Client: What is the target?

Consultant: The iron transport protein FeoA from Phyllobacteriaceae. The site spans several strands and neighbouring loops, and the binder is a nanobody. Every structure and binding effect discussed here is predicted by computation, not measured.

Client: The target sequence is: MTTHGQFRLGQARRGQRGIIAAVGRSPGATNGRDEVFDVELERRLLEIGFVEGARVEVLHEGFLGRDPIAVKVDSMRVALRRHEADMILVREAPAQGPAGTAPR

The starting nanobody, numbered sequentially along its chain, is: DVQLVESGGGSVQAGGSLRLSCAASGKILIVFEMGWFRQAPGKEREGVAAGFRVGGITYYADSVKGRFTVSLDNAENTVYLQMNSLKPEDTALYYCAANIEYPSSDGDEKLKDYWGQGTQVTVSS

In silico complex, binder last:
Amino acid sequence: MTTHGQFRLGQARRGQRGIIAAVGRSPGATNGRDEVFDVELERRLLEIGFVEGARVEVLHEGFLGRDPIAVKVDSMRVALRRHEADMILVREAPAQGPAGTAPR
Amino acid sequence: DVQLVESGGGSVQAGGSLRLSCAASGKILIVFEMGWFRQAPGKEREGVAAGFRVGGITYYADSVKGRFTVSLDNAENTVYLQMNSLKPEDTALYYCAANIEYPSSDGDEKLKDYWGQGTQVTVSS
């Protein structure tokens, strides 16, 4: 049985993939952000297609500091800043056979 | 395959301006990002400025913010770097970089980073 856990999309590297488990800030996480701003960001992410059950993969990390990232969500390609992507919790998919390890 | 061709380098006095360009050609499915790196003698290569094609996001190293502007021409797969208020510290070999998805014979997308040969920028005091 694989023991793969969950990860925040904003902490992911190129090639990480999975199924979105939740969208929104973690309960009891940071308190330094405006709650209205986070609600508006969550709404925009949902409108784009970041919903529970959607497939997601990190395709590319920005040249300067690995931020922003390009992600595939279902069949769409979207650019996100890592702080935006931190609102997205992903259940990591099991590695595919020999080719499913930590890609760059 | 895919080639990146830079142009626009040269010599200029401090406070001057230069405009770099870089065009990507070849078998290209999608360009995710194009940008600029630089390397001065004896230093590590550093990122300067870049732009994502998706979303239109541009971003800069702190050392050039406010002086340099990156822009993309998506129709021509070309990135530009407008360099204003140049300083001697900007002297370096400037490389174009692009992250490009190209068609695969087995149907899988292939992502690669491509690099140009570099163009010299020299800023005299």
């Amino acid at each position: 049985m694989t023991t793969h856990g969950q990860f925040r999309l904003g902490q992911a590297r190129r090639g990480q993939r999975g199924i979105i488990a939740a969208v929104g800030r973690s309960p009891g996480a940071t308190n330094g952000r405006d709650e209205v701003f986070d609600v508006e960001l969550e709404r925009r992410l949902l409108e784009i297609g970041f919903v529970e059950g959607a497939r997601v993969e990190v395709l590319h990390e920005g040249f300067l500091g690995r931020d922003p990232i390009a992600v595939k969500v279902d069949s769409m390609r979207v650019a996100l800043r890592r702080h935006e992507a931190d609102m997205i919790l992903v259940r990591e998919a099991p590695a595919q056979g020999p080719a499913g390890t930590a890609p760059r | 395959d895919v080639q990146l061709v830079e142009s626009g380098g040269g010599s200029v006095q401090a406070g001057g301006s230069l405009r770099l360009s870089c065009a990507a050609s070849g078998k290209i499915l999608i360009v995710f990002e194009m940008g600029w790196f630089r390397q001065a003698p004896g230093k590590e290569r550093e990122g300067v400025a870049a732009g994502f094609r998706v979303g239109g996001i541009t971003y800069y190293a702190d050392s050039v913010k406010g002086r340099f502007t990156v822009s993309l021409d998506n129709a021509e797969n070309t990135v530009y770097l407008q360099m204003n208020s140049l300083k001697p510290e900007d002297t370096a070999l400037y490389y174009c970089a692009a992250n490009i998805e190209y068609p695969s014979s087995d149907g899988d997308e292939k992502l690669k980073d491509y690099w140009g040969q570099g163009t010299q920028v020299t800023v005299s005091s």

Each mutant builds on the best design so far, the baseline. Is I30F with D113G predicted to outperform the start?

Consultant: No, it underperforms by far. The binder's I30 in CDR1 rests on the target's R77, while its D113 in CDR3 only grazes the target's R14, H60 and F63. The mutant has no reliable pose, so the contacts cannot show which mutation is responsible.

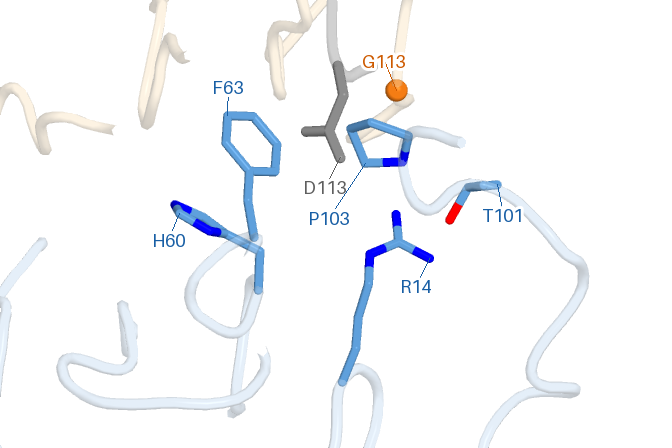
D113G near the target's R14, H60 and F63, with the old side chain gray, the new one orange and target residues blue. Here and below, any dashes link polar atoms that lie close in one sampled model; the text follows the consensus of the predictions, so the two can differ.

Client: Does N99E with E109Q leave predicted affinity intact?

Consultant: No, it drops sharply, and no convincing pose emerges. In the baseline, the binder's N99 in CDR3 hydrogen-bonds to the target's H60 and lies against F63, while its E109 makes no lasting contact. A charge may suit position 99 poorly, though the two mutations are not separated.

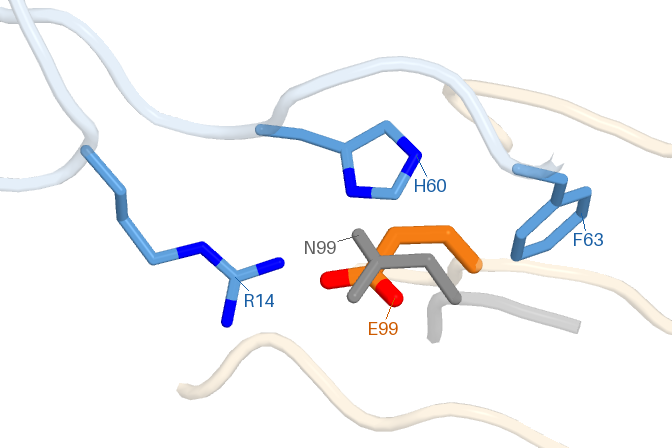
N99E beside the target's R14, H60 and F63.

Client: Is I30V with L111F a better binder in the predictions?

Consultant: No, a poorer one. The shorter valine hardly reaches the target's R77, which may explain the loss. In CDR3, phenylalanine sits against the target's L59 as leucine does, adding no new partner.

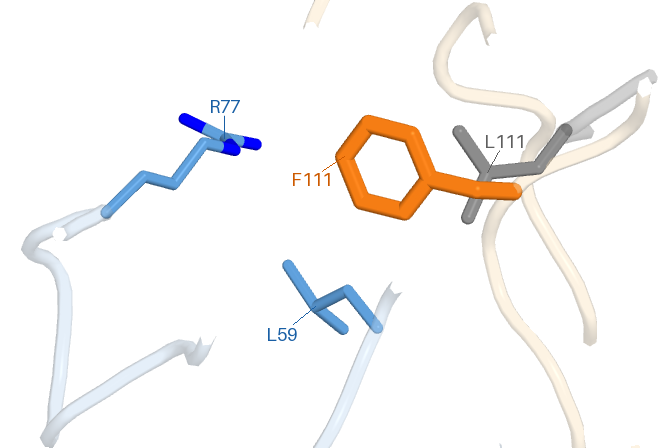
L111F with the target's L59 and R77.

Client: Would V54D with D113W be expected to raise or lower binding?

Consultant: Lower it greatly, with no dependable pose. The binder's V54 in CDR2 covers the target's R77, V78 and A79. Aspartate there would give up a nonpolar contact, and tryptophan adds bulk at the interface's edge. Either could be costly.

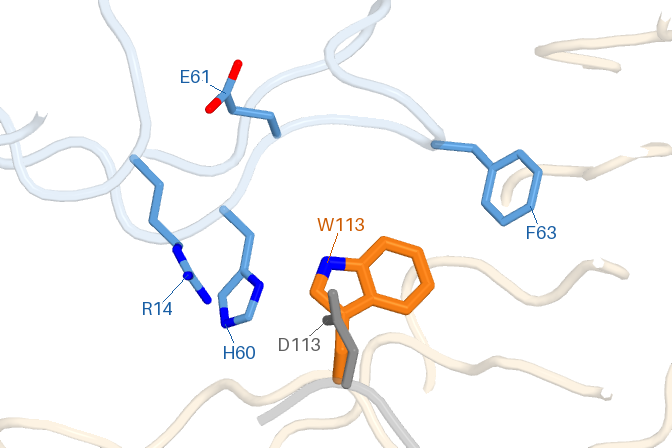
D113W near the target's R14, H60, E61 and F63.

Client: Is E101V with S104D predicted to outperform the baseline?

Consultant: No, it underperforms. The binder's E101 in CDR3 forms a salt bridge with the target's R77, whereas valine merely leans on it. Binder position 104 stays clear of the target, and the binder's F52 loses the target's A79. The missing bridge is a plausible cause, but is not isolated.

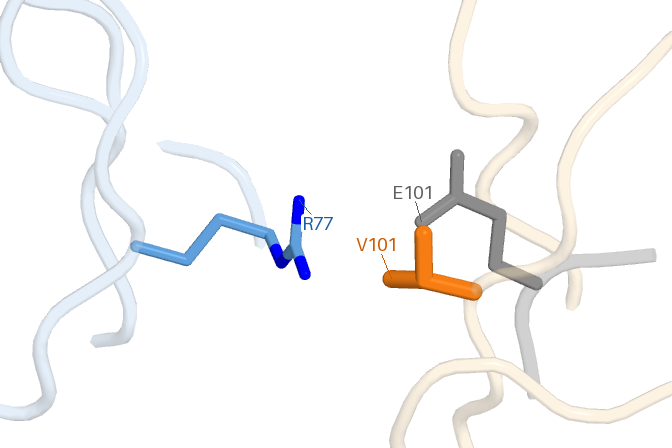
E101V beside the target's R77.

Client: Does predicted affinity survive G35S with L111F?

Consultant: No, it falls steeply, and the pose becomes uncertain. The binder's G35 in CDR1 just brushes the target's F63, so a side chain might crowd that area. L111F keeps its contact with the target's L59 in the earlier mutant, which casts some suspicion on G35S.

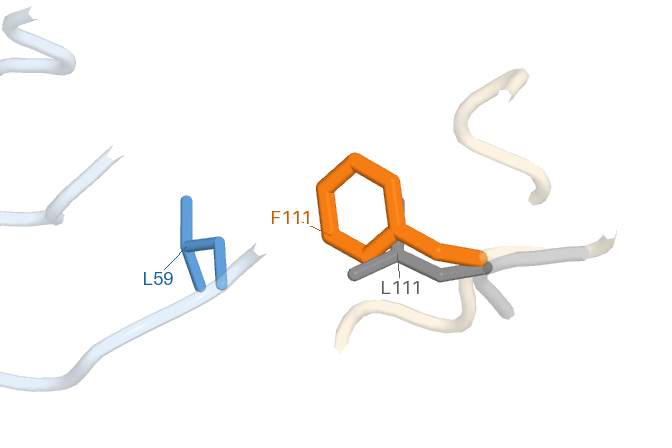
L111F and the target's L59, with the mutant laid onto the earlier design's pose.

Client: Does F32L with V54I make a better predicted binder?

Consultant: Yes, and it becomes the baseline. In CDR1, the binder's F32 touches the target's L59, H60, A70 and R77, while leucine keeps only L59. Isoleucine at binder position 54 retains the target's R77 and V78 but not A79. Both stay hydrophobic and may fit more comfortably, but the thinner contacts do not explain the gain.

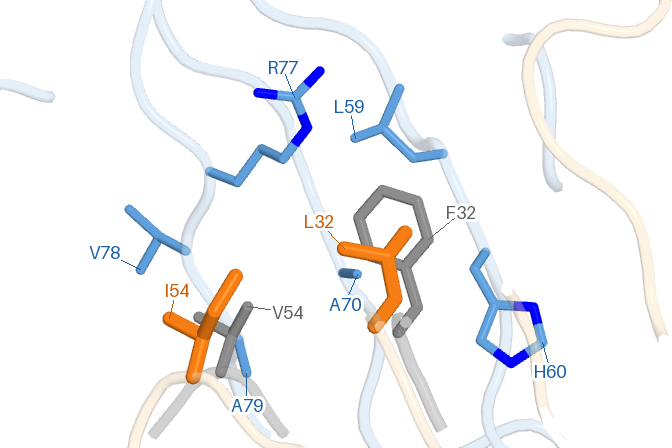
F32L and V54I against the target's L59, H60, A70, R77, V78 and A79.

Client: Which way should F52H with T58Y move binding?

Consultant: Far down, most likely. The binder's F52 in CDR2 spreads across the target's H60, G62, P68, I69, A70 and A79. The smaller, more polar histidine keeps only P68 and A70, suggesting this patch needs a broad hydrophobic ring. Tyrosine at binder position 58 loses threonine's faint touch on the target's R81. The binder's I57 also loses A79, and its Y59 a hydrogen bond to the target's F63 backbone. A new salt bridge from its D113 to the target's R14 does not compensate.

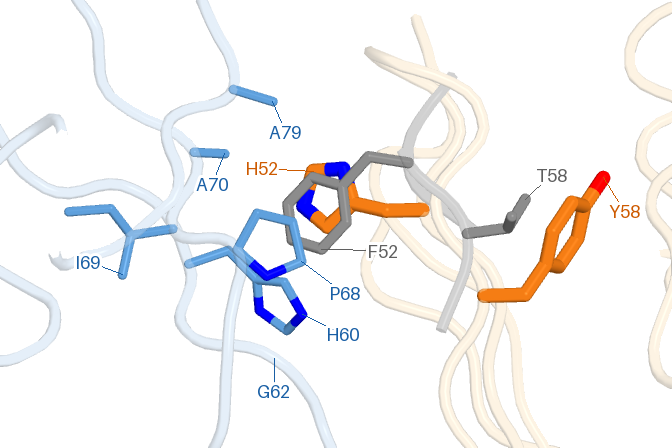
F52H and T58Y with the target's H60, G62, P68, I69, A70 and A79.

Client: Is A98I with N99Q predicted to beat the baseline?

Consultant: No, it falls short. Glutamine still lies against the target's H60 and F63 but loses the hydrogen bond to H60, perhaps because it is too long. Binder position 98 in CDR3 only skims F63 either way.

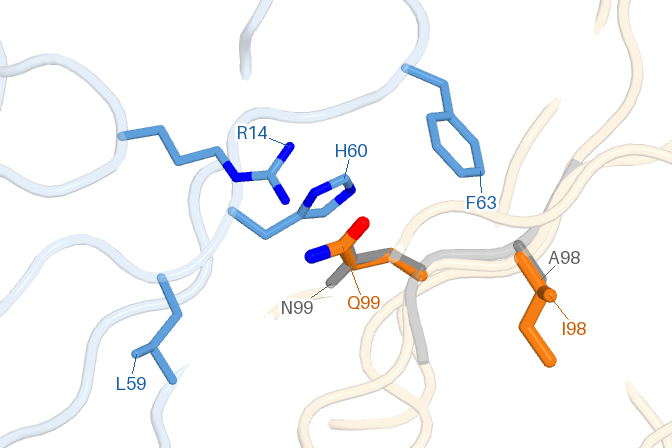
N99Q and A98I near the target's L59, H60 and F63, with the old binder laid onto the new pose.

Client: Does E101V with K110R preserve predicted affinity?

Consultant: Yes, it is about intact, though the baseline stays. Valine gives up the salt bridge and scarcely touches the target's R77, and binder position 110 has no lasting contact before or after. The bridge therefore looks dispensable here, so it may not account for the earlier E101V loss.

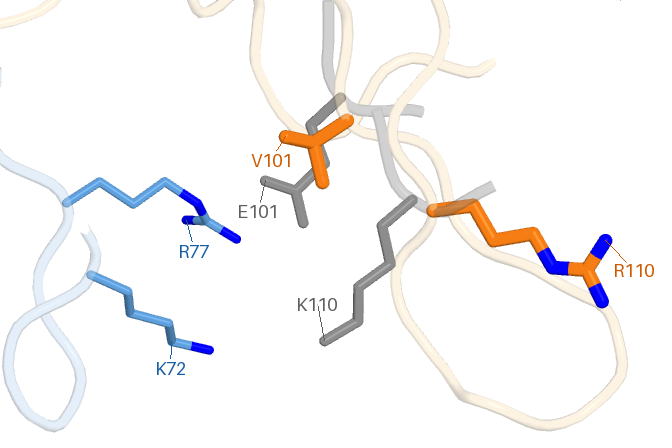
E101V and K110R with the target's K72 and R77.

Client: Is I54K with E101R the better binder, as modelled?

Consultant: No, a much poorer one. Lysine keeps the target's R77 but loses V78. Arginine replaces the salt bridge with a positive charge close to the target's K72 and R77. Repulsion is a likely cause, since neutral valine can be tolerated at binder position 101.

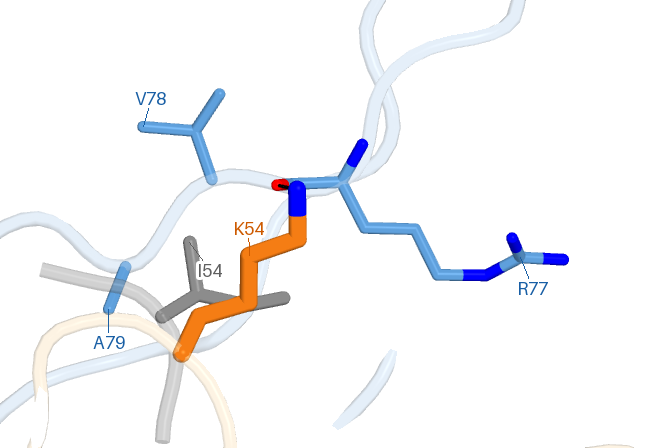
I54K beside the target's R77, V78 and A79.

Client: Would I30Y with T58S be expected to raise or lower binding?

Consultant: Neither, so the baseline stays. Tyrosine rests on the target's R77 as isoleucine does, serine loses the faint touch on R81, and the binder's L32 picks up the target's H60 and A70. An aromatic ring can apparently fit position 30, which hints that D113G is the trouble in the first mutant.

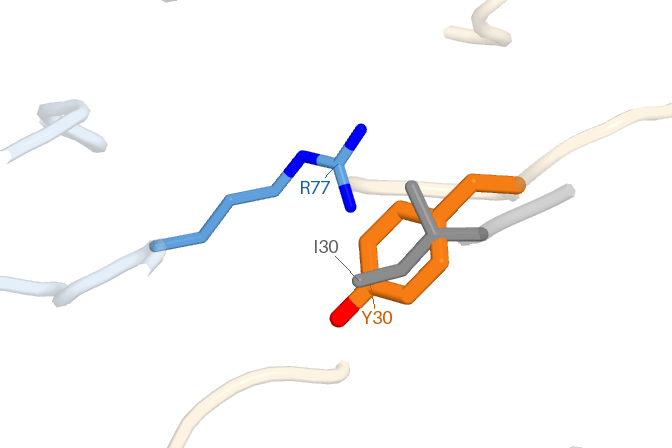
I30Y beside the target's R77.

Client: Is I57W with L111G predicted to outperform the baseline?

Consultant: No, they perform alike, and neither mutation is kept. In CDR2, tryptophan holds on to the target's P68 and trades A79 for R81. Glycine gives up the target's L59 and just grazes R14, while the binder's D113 gains a salt bridge to R14. Gains and losses may cancel.

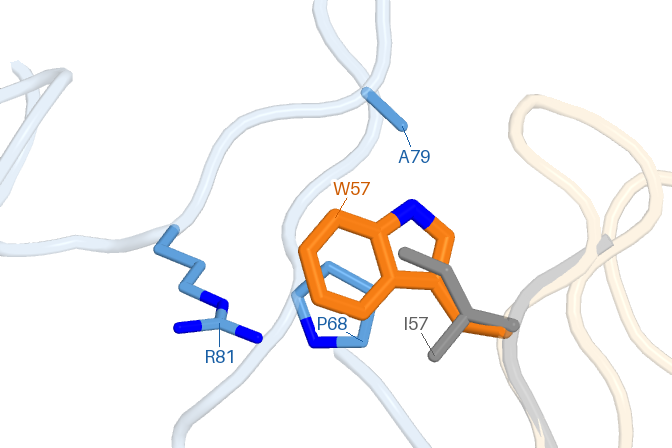
I57W near the target's P68, A79 and R81, with the old binder laid onto the new pose.

Client: Does E33L with D113Y leave computed affinity intact?

Consultant: No, it drops heavily, with no trustworthy pose. The binder's E33 in CDR1 lies along the target's H60, G62 and F63, hydrogen-bonding to H60 and the F63 backbone. Leucine's side chain cannot make such bonds. However, the other mutants lacking the binder's D113 also lose their pose, so the blame is uncertain.

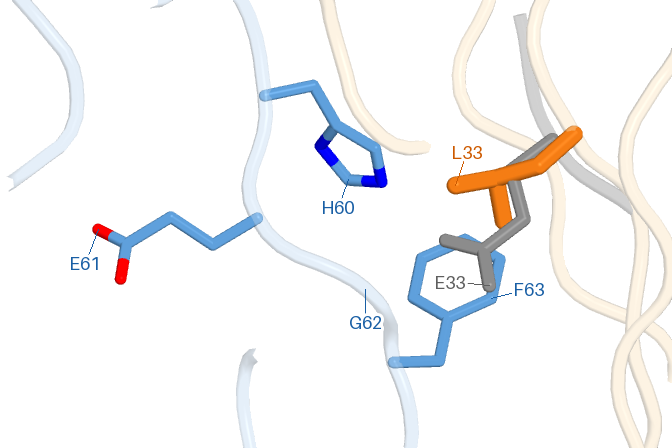
E33L with the target's H60, E61, G62 and F63, the mutant laid onto the earlier design's pose.

Client: Is L32Y with G35P a better predicted binder?

Consultant: No, a far poorer one. Tyrosine extends from the target's L59 to H60, A70 and R77, hydrogen-bonding to R77, and proline presses on F63. But the binder's F52 loses the target's G62, its I57 loses A79, and its Y59 loses the F63 backbone bond. Its E109 also nears the target's like-charged E57. Proline may distort the binder's backbone, and both replacements of G35 appear in large losses.

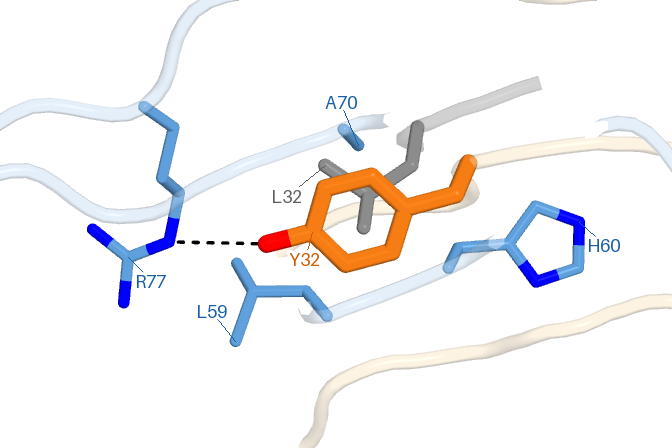
L32Y against the target's L59, H60, A70 and R77.

Client: Should Y59L with A97R raise or lower binding?

Consultant: Lower it, most likely. The binder's Y59 in CDR2 hydrogen-bonds to the backbone of the target's F63 and L64. Leucine loses those bonds but still touches L64 and P68. In CDR3, arginine meets the target's F63 as alanine does, but puts a bulky charge beside a hydrophobic ring. Either mutation could be responsible.

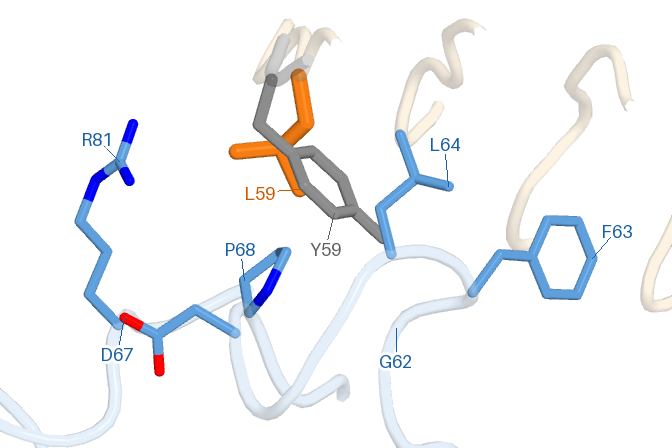
Y59L near the target's F63, L64 and P68.

Client: Does I57L with D113E outperform the baseline in the predictions?

Consultant: No, it underperforms. Leucine keeps the target's P68 but loses A79, with no new partner such as tryptophan finds in R81. Glutamate settles against the target's F63, perhaps an awkward place for a charge.

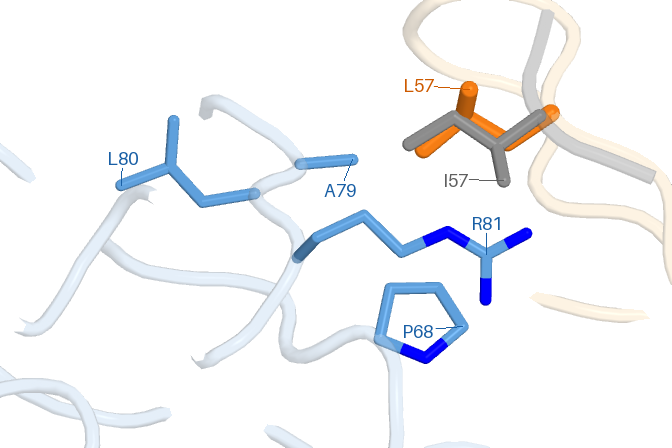
I57L near the target's P68, A79 and R81.

Client: Does Y59A with L111T leave predicted affinity intact?

Consultant: It actually increases, and this becomes the baseline. Alanine touches only the target's L64, giving up P68 and the backbone bonds. Threonine exchanges nonpolar contact with the target's L59 for hydrogen bonds to the L59 backbone and to R14, which the binder's own backbone also bonds to. These may drive the gain, though neither mutation appears alone. Tyrosine's bonds seem dispensable here, which makes A97R the likelier problem earlier.

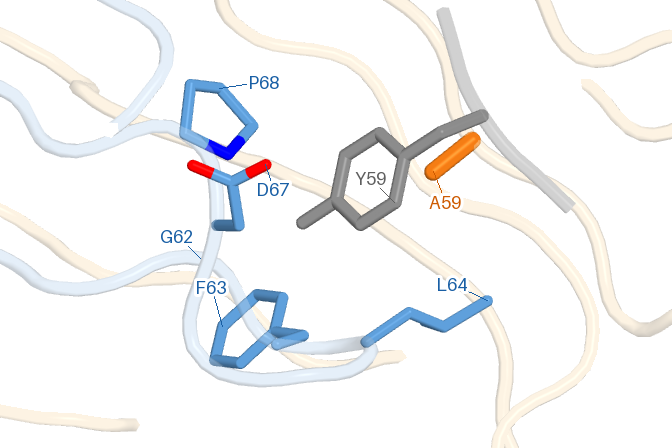
Y59A near the target's F63, L64 and P68.

Client: Is I30E with N99E the better binder by prediction?

Consultant: No, a poorer one. Glutamate at binder position 30 loses the target's R77 despite the opposite charge. At position 99 it gains a salt bridge with the target's R14 and touches H60 and F63, but loses the hydrogen bond to H60. Every mutant replacing asparagine here fares worse, suggesting that bond matters.

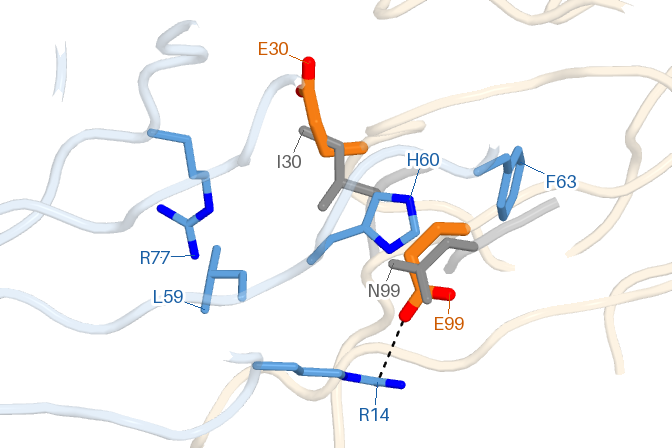
N99E and I30E with the target's R14, H60, F63 and R77.

Client: Which design comes out best overall?

Consultant: The one carrying F32L, V54I, Y59A and L111T. It is predicted to bind better than the start, with moderate confidence in its interface. Its sequence is: DVQLVESGGGSVQAGGSLRLSCAASGKILIVLEMGWFRQAPGKEREGVAAGFRIGGITAYADSVKGRFTVSLDNAENTVYLQMNSLKPEDTALYYCAANIEYPSSDGDEKTKDYWGQGTQVTVSS

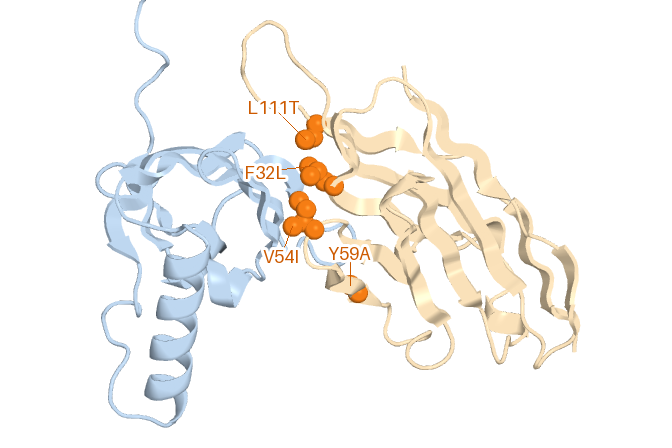
The final complex, with the target pale blue, the binder pale orange and side chains that differ from the start as orange spheres.

Client: What does this target want from a binder?

Consultant: All the mutations come in pairs, so individual preferences are inferences. The predictions favor a broad hydrophobic ring at binder position 52, over the target's P68 to A70. They favor hydrogen bonds to the target's H60 from the binder's E33 and N99, with the binder's F37, A50 and A97 around the target's F63.

On the binder, they also favor aliphatic side chains at 32 and 54, isoleucine or tyrosine at 30, and isoleucine or tryptophan at 57. Alanine at 59 does well alongside threonine at 111, whose small polar side chain bonds near the target's R14 and L59. The binder's E101 and E109 complement the target's R77 and K72, though the E101 bridge looks optional.

They disfavor positive charge facing that basic pair, charge at binder position 54, a bulky charge at 97, and replacing the binder's G35 or D113, even though those two have little contact with the target.